Interviewer: The target is a Tat pathway signal sequence domain protein from Pseudovibrio, or possibly one domain of it: MNKLVKLFSLALAPLWITQITAVEAANTTSNPVIALQLNKAETTQSGCRVSLLVRNHLQDEIKQLALDLVVFDSTGGISDFLSMKTGRLPSGKTRVQQYDLPSSSCADISSLLINDVSQCEGTENVSPARCLDSLNVSSRAAIELTL

The starting design is a 94-residue minibinder: NQQLQEDIDEFIWVIGFILRMVARIPENGINIHDIADLMERKLEEAIAEGMDFTAPMLKELREVKAKYGGDPEALAEEFRKLLEKYLAKFKGMQ

Backbone model:
Amino acid sequence: MNKLVKLFSLALAPLWITQITAVEAANTTSNPVIALQLNKAETTQSGCRVSLLVRNHLQDEIKQLALDLVVFDSTGGISDFLSMKTGRLPSGKTRVQQYDLPSSSCADISSLLINDVSQCEGTENVSPARCLDSLNVSSRAAIELTL
Amino acid sequence: NQQLQEDIDEFIWVIGFILRMVARIPENGINIHDIADLMERKLEEAIAEGMDFTAPMLKELREVKAKYGGDPEALAEEFRKLLEKYLAKFKGMQ
């Protein structure tokens, strides 16, 4: 029953293995990562409000994650820094956090760099080094998010 | 007294962050002079906000920059030593 969408496409013999393989292939293409996305940047009265979305794609629970971010201005110079602390991230959990960056507008910020993982606590397999190696970053805003 | 303790805790965090930036230079390529200049701006801001306990650190940072500014490796080493010295000093004030 959970197979009808796939089975009707080709009318082939035992698609059970094909469907299981497709699920495993989809899981294979989903690397075990910590996804961090700059989802939105909005100029406000207080500066530049950034929305950061973090998702734990690891099998392990993360009990605490802290990221060191360096802020670069429009000239490429270092203008500020901040720490992003997410708290508990069970496997598969997504959190969104907002920060107000002290600038006159988002146009004055060119990029955010993840400089280090200052804290990553969890089970035995969770460490700052593993979490840094597992980071996958992206941006939907004009401000770049880099490693 | 409460405000002073909060100011000390905040500056301990600032120094810690800067130390982590220095440690990552091989991976991210950030110029040591830019990091030292950032630290100097944070010290100037702290003093302007009344954190007078940071003033000896600013004086020493300017001396390190003047003495070692022509040698990035030496600047990085002496800057790191200065940061660790004042981190320990401020932690002892908590």

Where do they meet?

Designer: Mostly on the target's strands, where hydrophobic Val70, Phe72, Phe81 and Leu113 lie among polar Asp68, Asp80, Lys85, Asn115 and Asp116, with Ile78 on an adjoining loop. The binder presents two helices and the loop between them. All structures and binding effects here are computed, and none is measured.

Interviewer: What does Leu38→Tyr do to the binder?

Designer: It is expected to hurt. Leu38, on helix 2, rests against the target's Ile78 and Phe81. With tyrosine, no reliable binding arrangement emerges, perhaps because the ring fits that space poorly. The start remains the parent sequence, which changes only when a step improves on it.

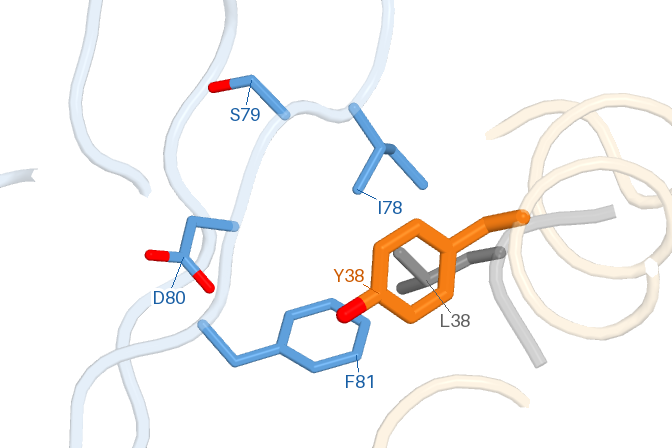
Leu38→Tyr, with the old side chain gray, the new one orange, and target residues including Ile78 and Phe81 blue. Dashes in these pictures mark polar contacts in a single prediction; the discussion ignores those that don't recur across predictions.

Interviewer: And Arg24→Glu?

Designer: That is computed to be unfavorable. Arg24, on helix 1, lies against the target's Asn115 and Asp116, whereas glutamate finds no lasting partner and the binder shifts. Repulsion from Asp116 is a plausible cause.

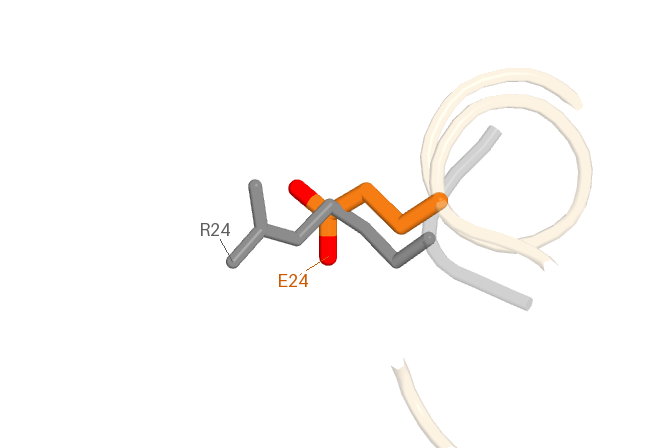
Arg24→Glu, with the old binder laid onto the new pose and no target residue close enough to draw.

Interviewer: What about Trp13→Glu + Asn28→Lys?

Designer: The pair is expected to help, and both helix 1 mutations enter the parent sequence. Position 13 gives up packing against the target's Phe81 and Ser83 and only grazes Lys85. Position 28 keeps touching the target's Leu113 and Asn115, but its hydrogen bond moves from Asn115 to the Ile114 backbone. This step alone cannot divide the credit.

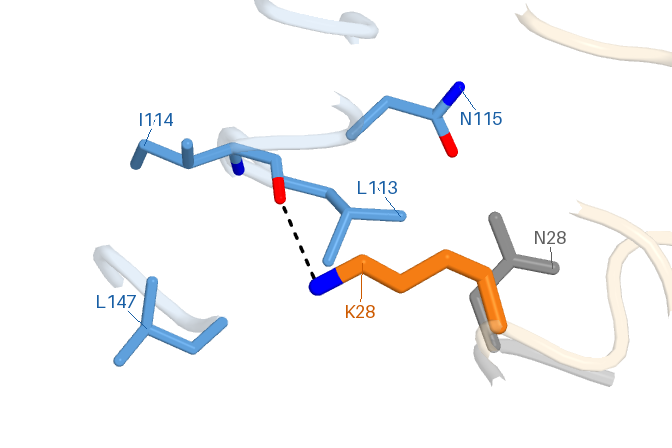
Asn28→Lys beside target Leu113, Ile114, Asn115 and Leu147.

Interviewer: How does Phe17→Ile fare?

Designer: It is computed to be favorable and is carried forward. Phe17, on helix 1, touches the target's Asp68, Leu69, Val70 and Phe81; isoleucine keeps only Asp68 and Phe81. However, binder Arg20 gains a backbone hydrogen bond with target Asn115, and binder Met21 reaches Phe81. The smaller side chain may let its neighbors settle better.

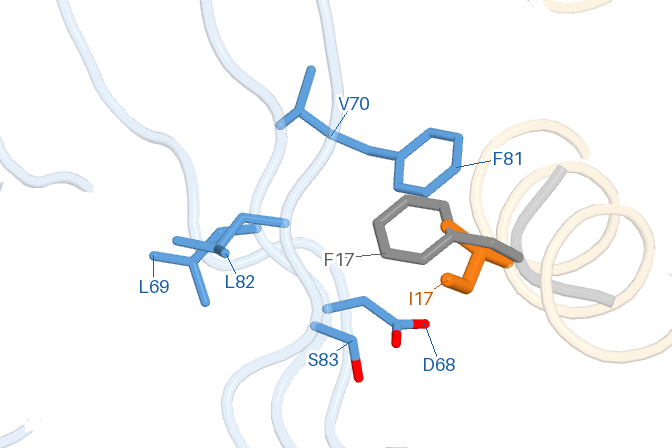
Phe17→Ile among target residues including Asp68, Val70 and Phe81.

Interviewer: What happens with Lys28→Asn?

Designer: The reversal is expected to hurt, so lysine stays. Asparagine hydrogen-bonds to the target's Asn115 but loses the Ile114 backbone bond and the packing against Leu113 and Leu147. This isolates a benefit of Lys28, probably its longer reach.

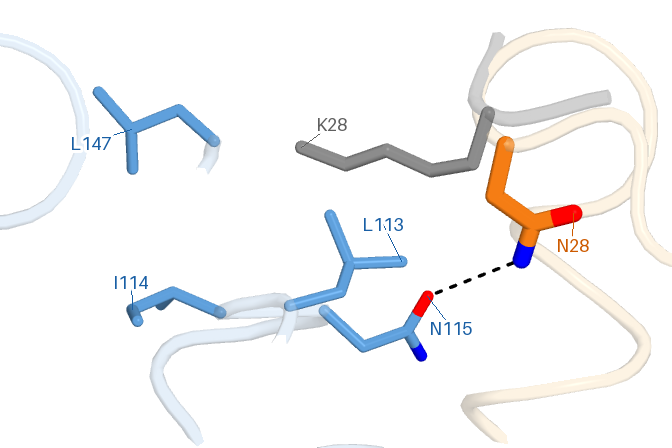
Lys28→Asn near target Leu113, Ile114, Asn115 and Leu147.

Interviewer: And Ile18→Leu + Leu38→Lys?

Designer: Together they are computed to be strongly unfavorable. Ile18, on helix 1, and Leu38 both touch the target's Phe81, with Leu38 also meeting Asp80. The variant cannot be placed with confidence. Burying a charge beside Phe81 may be costly, though either mutation could contribute.

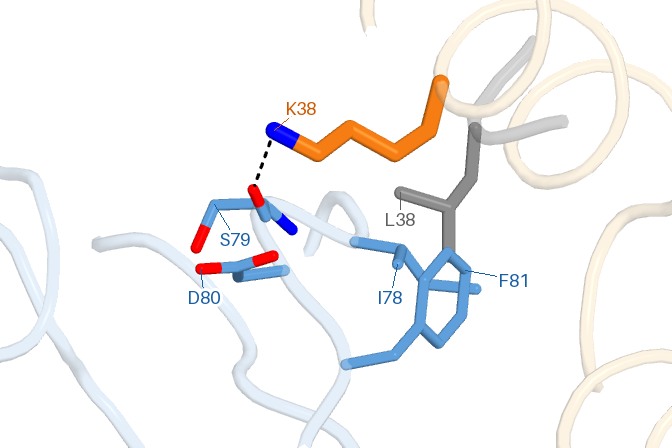
Leu38→Lys alongside target Ile78, Ser79, Asp80 and Phe81.

Interviewer: What comes of Ile17→Gln + Arg24→Asn?

Designer: This step is expected to hurt badly. Gln17 retains isoleucine's partners, but Asn24 loses arginine's salt bridge to target Asp116 and only brushes that region. Binder Lys28 also loses its backbone bond. Shortening position 24 and putting a polar group beside target Phe81 could both matter.

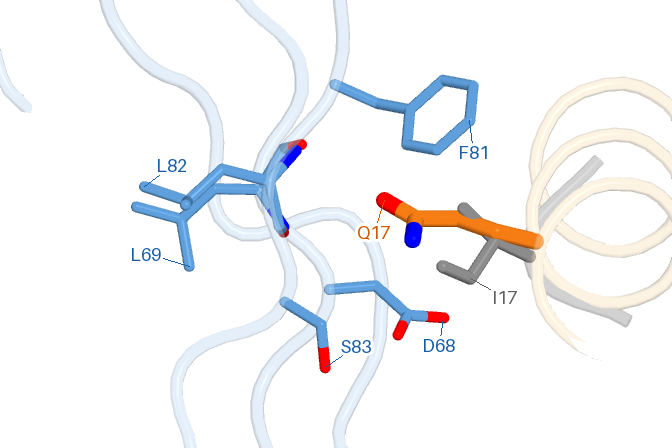
Ile17→Gln with target residues including Asp68 and Phe81.

Interviewer: What about Met21→Tyr?

Designer: It is computed to be very unfavorable. Met21, on helix 1, nestles against the target's Val70 and Phe81, and tyrosine leaves no dependable pose. A flexible chain presumably fits where a rigid ring cannot.

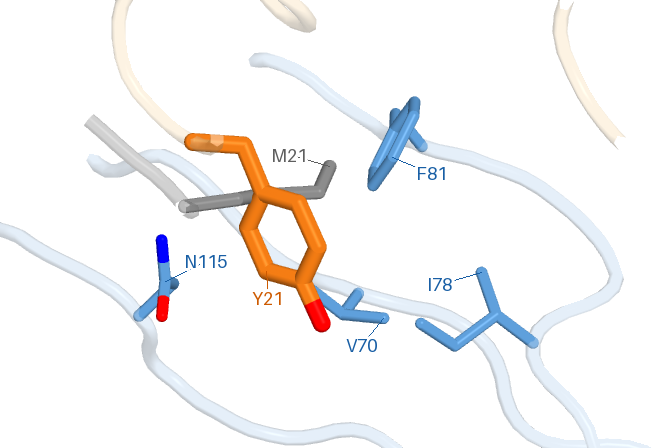
Met21→Tyr amid target Val70, Ile78, Phe81 and Asn115.

Interviewer: And Asn1→Ser?

Designer: It is expected to make little difference, and Asn1 stays. Neither residue holds a target contact from this terminal loop.

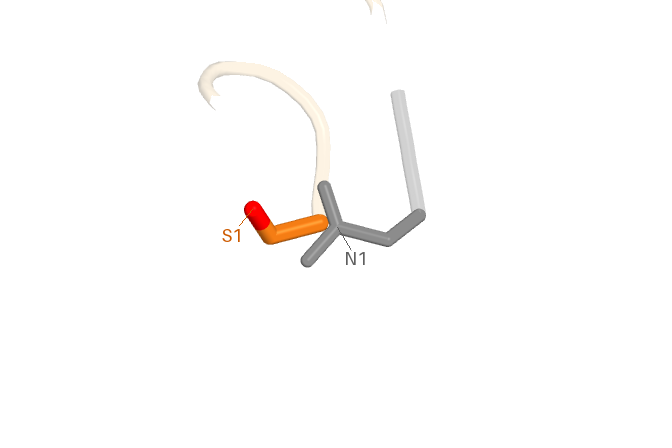
Asn1→Ser, with no target residue near enough to draw.

Interviewer: How does Ile18→Trp + Lys42→Met compare?

Designer: The combination is expected to hurt greatly. Both original residues touch the target's Phe81, and Lys42, on helix 2, forms a salt bridge with its Asp80. The variant's placement is uncertain. Tryptophan may crowd the interface and methionine cannot pair with a charge, but their effects aren't separated.

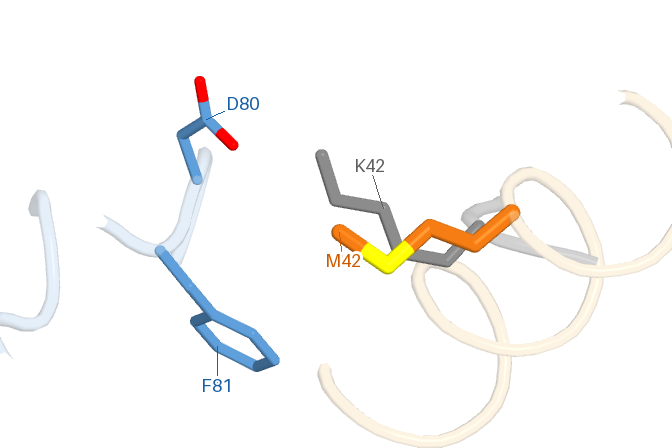
Lys42→Met next to target Asp80 and Phe81.

Interviewer: What does Glu13→Phe do?

Designer: It is computed to be about neutral, so glutamate remains. In the current parent sequence, Glu13 makes a salt bridge with target Lys85; phenylalanine leans on target Ser83 instead. The two contacts may be of similar worth.

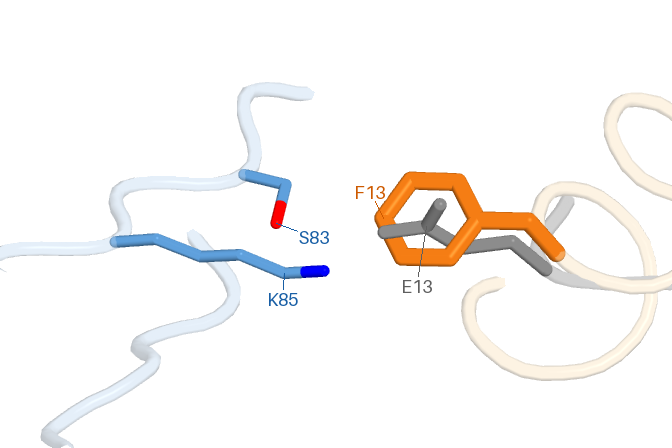
Glu13→Phe near target Ser83 and Lys85.

Interviewer: And Glu13→Tyr + Asp34→Tyr?

Designer: That pair is computed to be highly unfavorable. Beforehand, Glu13 pairs with target Lys85 and Asp34, on helix 2, touches target Ile78; afterward there is no trustworthy pose. Since position 13 tolerates phenylalanine, suspicion leans toward Tyr34, but that is only an inference.

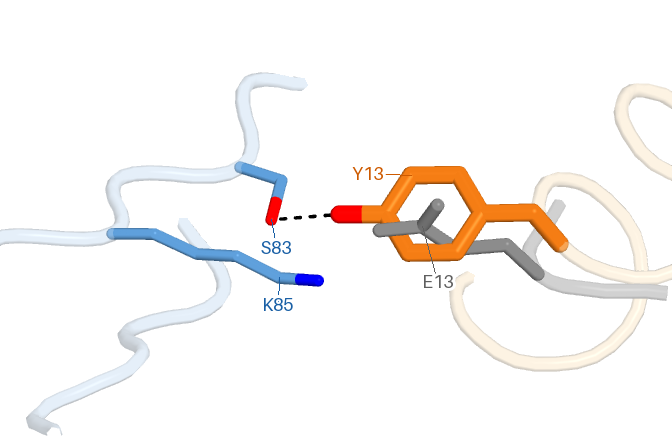
Glu13→Tyr beside target Ser83 and Lys85.

Interviewer: What about Ile17→Tyr + Arg20→His?

Designer: They are expected to hurt severely, and the binder has no convincing placement. Arg20, on helix 1, makes a salt bridge to the target's Asp68 and contacts Asn115, Asp116 and Ser118. Shorter, mostly uncharged histidine probably cannot replace it, while tyrosine restores bulk where Ile17 meets target Phe81. Either could be responsible.

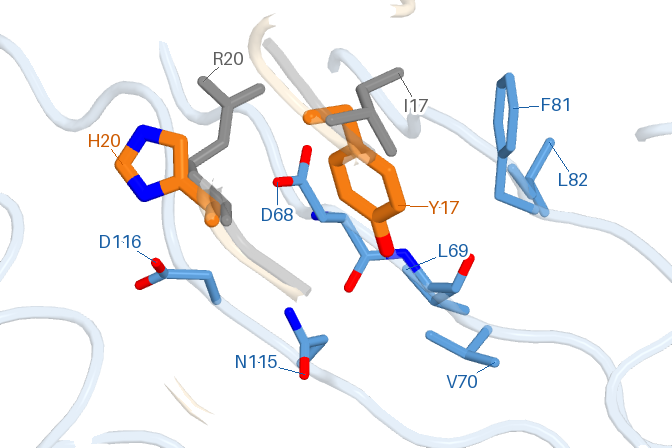
Ile17→Tyr + Arg20→His laid onto the earlier design's pose, with target residues including Asp68, Phe81 and Asp116.

Interviewer: How does Ile30→Leu turn out?

Designer: It is expected to help, and it joins the parent sequence. This loop residue keeps the target's Ile78 and lets go of Leu113. Meanwhile, binder Arg24 and Asp34 gain hydrogen bonds to the target backbone at Asn115 and Ile78 respectively, and binder Arg41 moves its bond from the Ile78 backbone to that of Ser79. The different branching may seat both helices better.

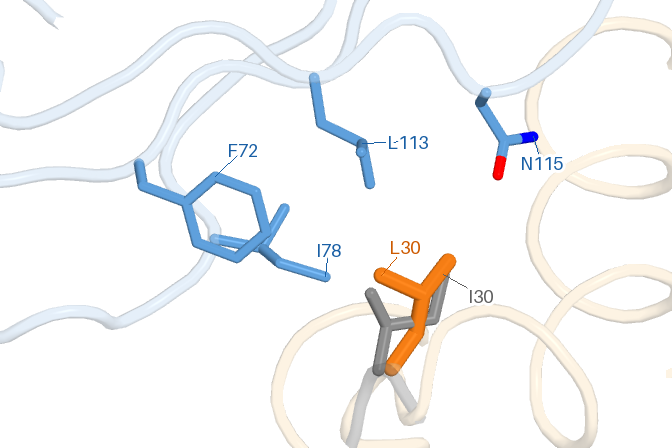
Ile30→Leu among target Phe72, Ile78, Leu113 and Asn115.

Interviewer: And Leu38→Asn + Lys42→Asn?

Designer: This is computed to be strongly unfavorable. Position 38 switches from the target's Asp80 to Phe81, while Asn42 loses the Asp80 salt bridge and scarcely reaches Phe81. Binder Arg41 loses its backbone bond too. Lost charge and lost hydrophobic surface may share the blame.

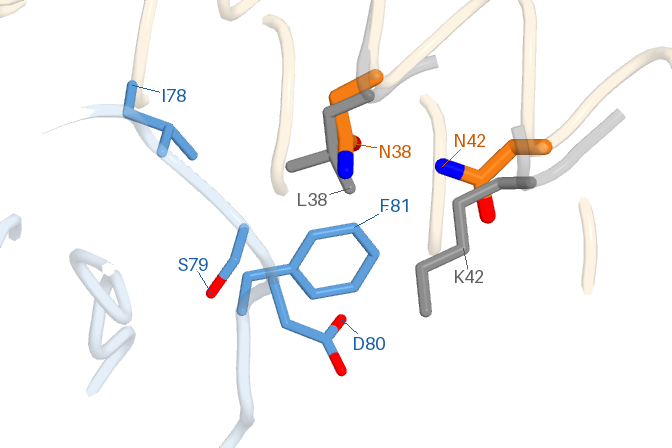
Leu38→Asn + Lys42→Asn beside target Ile78, Ser79, Asp80 and Phe81.

Interviewer: What follows from Leu30→Glu?

Designer: It is expected to hurt a great deal. The contact with target Ile78 disappears, and binder Lys28 loses its hold on target Ile114 and Asn115. A carboxylate likely suits this hydrophobic patch poorly, since burial strips away its water.

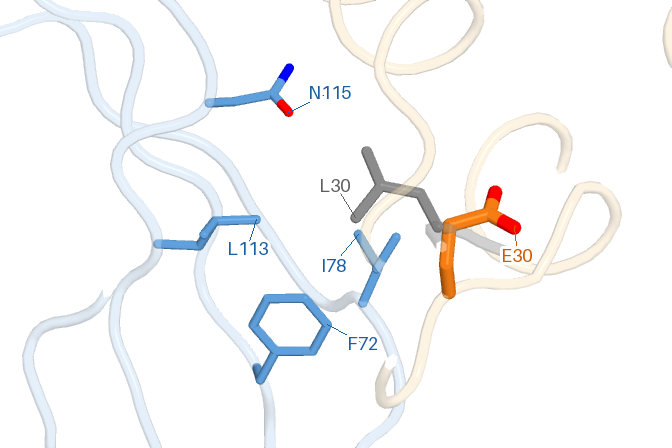
Leu30→Glu with target Phe72, Ile78, Leu113 and Asn115.

Interviewer: What about Met21→Asn?

Designer: The mutation is computed to be very unfavorable. Asparagine keeps the target's Phe81 and hydrogen-bonds to Asn115, but loses Val70. The binder shifts, giving up Glu13's salt bridge and Arg20's backbone bond. Taken with tyrosine, this suggests the position needs a flexible, nonpolar chain.

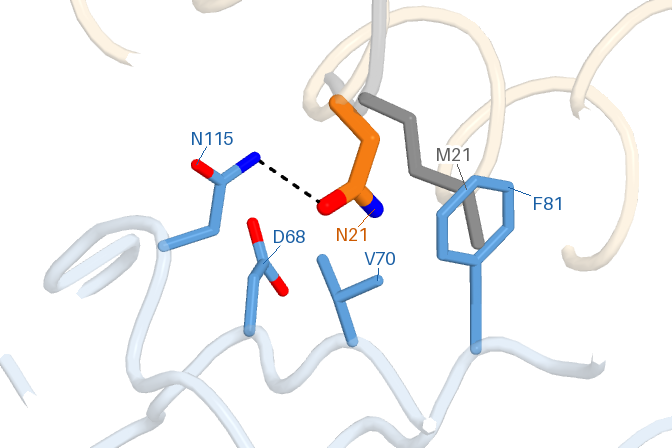
Met21→Asn, with the old binder laid onto the new pose, near target Asp68, Val70, Phe81 and Asn115.

Interviewer: And Asp34→His?

Designer: Essentially no change is expected, so Asp34 stays. Histidine touches the target's Gly77 and Ile78 but lacks aspartate's bond to the Ile78 backbone. Binder Arg41 gains a bond there, which may compensate.

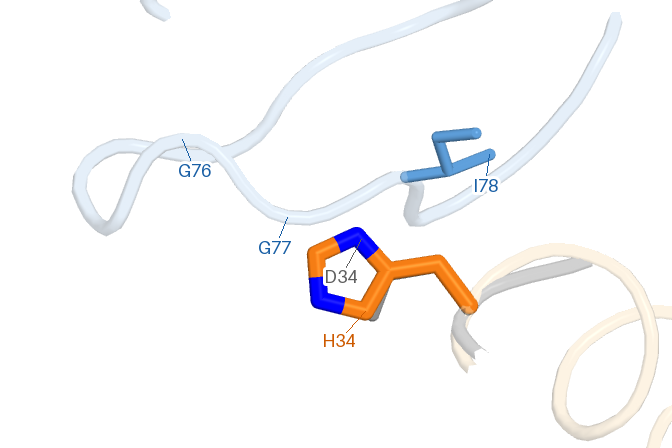
Asp34→His alongside target Gly76, Gly77 and Ile78.

Interviewer: Which design comes out best overall?

Designer: The one carrying Trp13→Glu + Phe17→Ile + Asn28→Lys + Ile30→Leu. It is computed to be far more favorable than the start, with a confidently predicted interface: NQQLQEDIDEFIEVIGIILRMVARIPEKGLNIHDIADLMERKLEEAIAEGMDFTAPMLKELREVKAKYGGDPEALAEEFRKLLEKYLAKFKGMQ

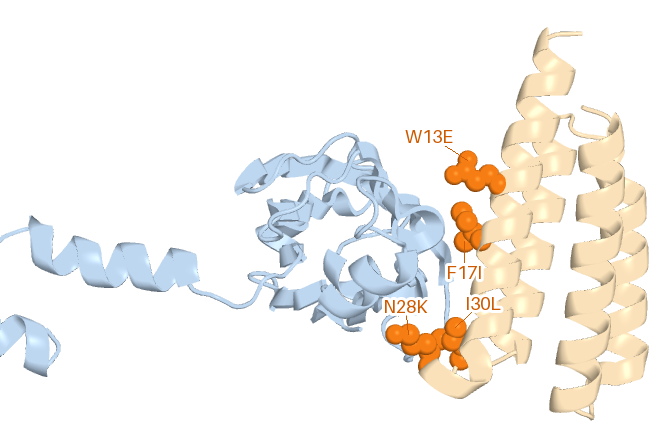
The whole final complex, target pale blue and binder pale orange, with side chains that differ from the start as orange spheres.

Interviewer: So what does this target want from a binder?

Designer: The predictions favor moderately sized hydrophobic side chains at the center. The binder's Val14, Ile17, Ile18 and Met21 gather around target Phe81, and its Leu30 and Ile35 cover target Ile78. Single mutations support isoleucine over phenylalanine at 17, methionine at 21, leucine at 30, and leucine over tyrosine at 38.

Around that center, they favor long, positively charged side chains. Binder Arg20, Arg24 and Lys42 pair with target Asp68, Asp116 and Asp80 respectively, while binder Lys28 and Arg41 reach the target backbone. The evidence is most direct at 24 and 28, since 20 and 42 change only alongside other positions and 41 never changes. Binder positions 13 and 34 have some latitude, accepting phenylalanine and histidine respectively.

The predictions argue against large rings at binder positions 17, 21 and 38, a short polar residue at 21, and negative charge at 24 or 30.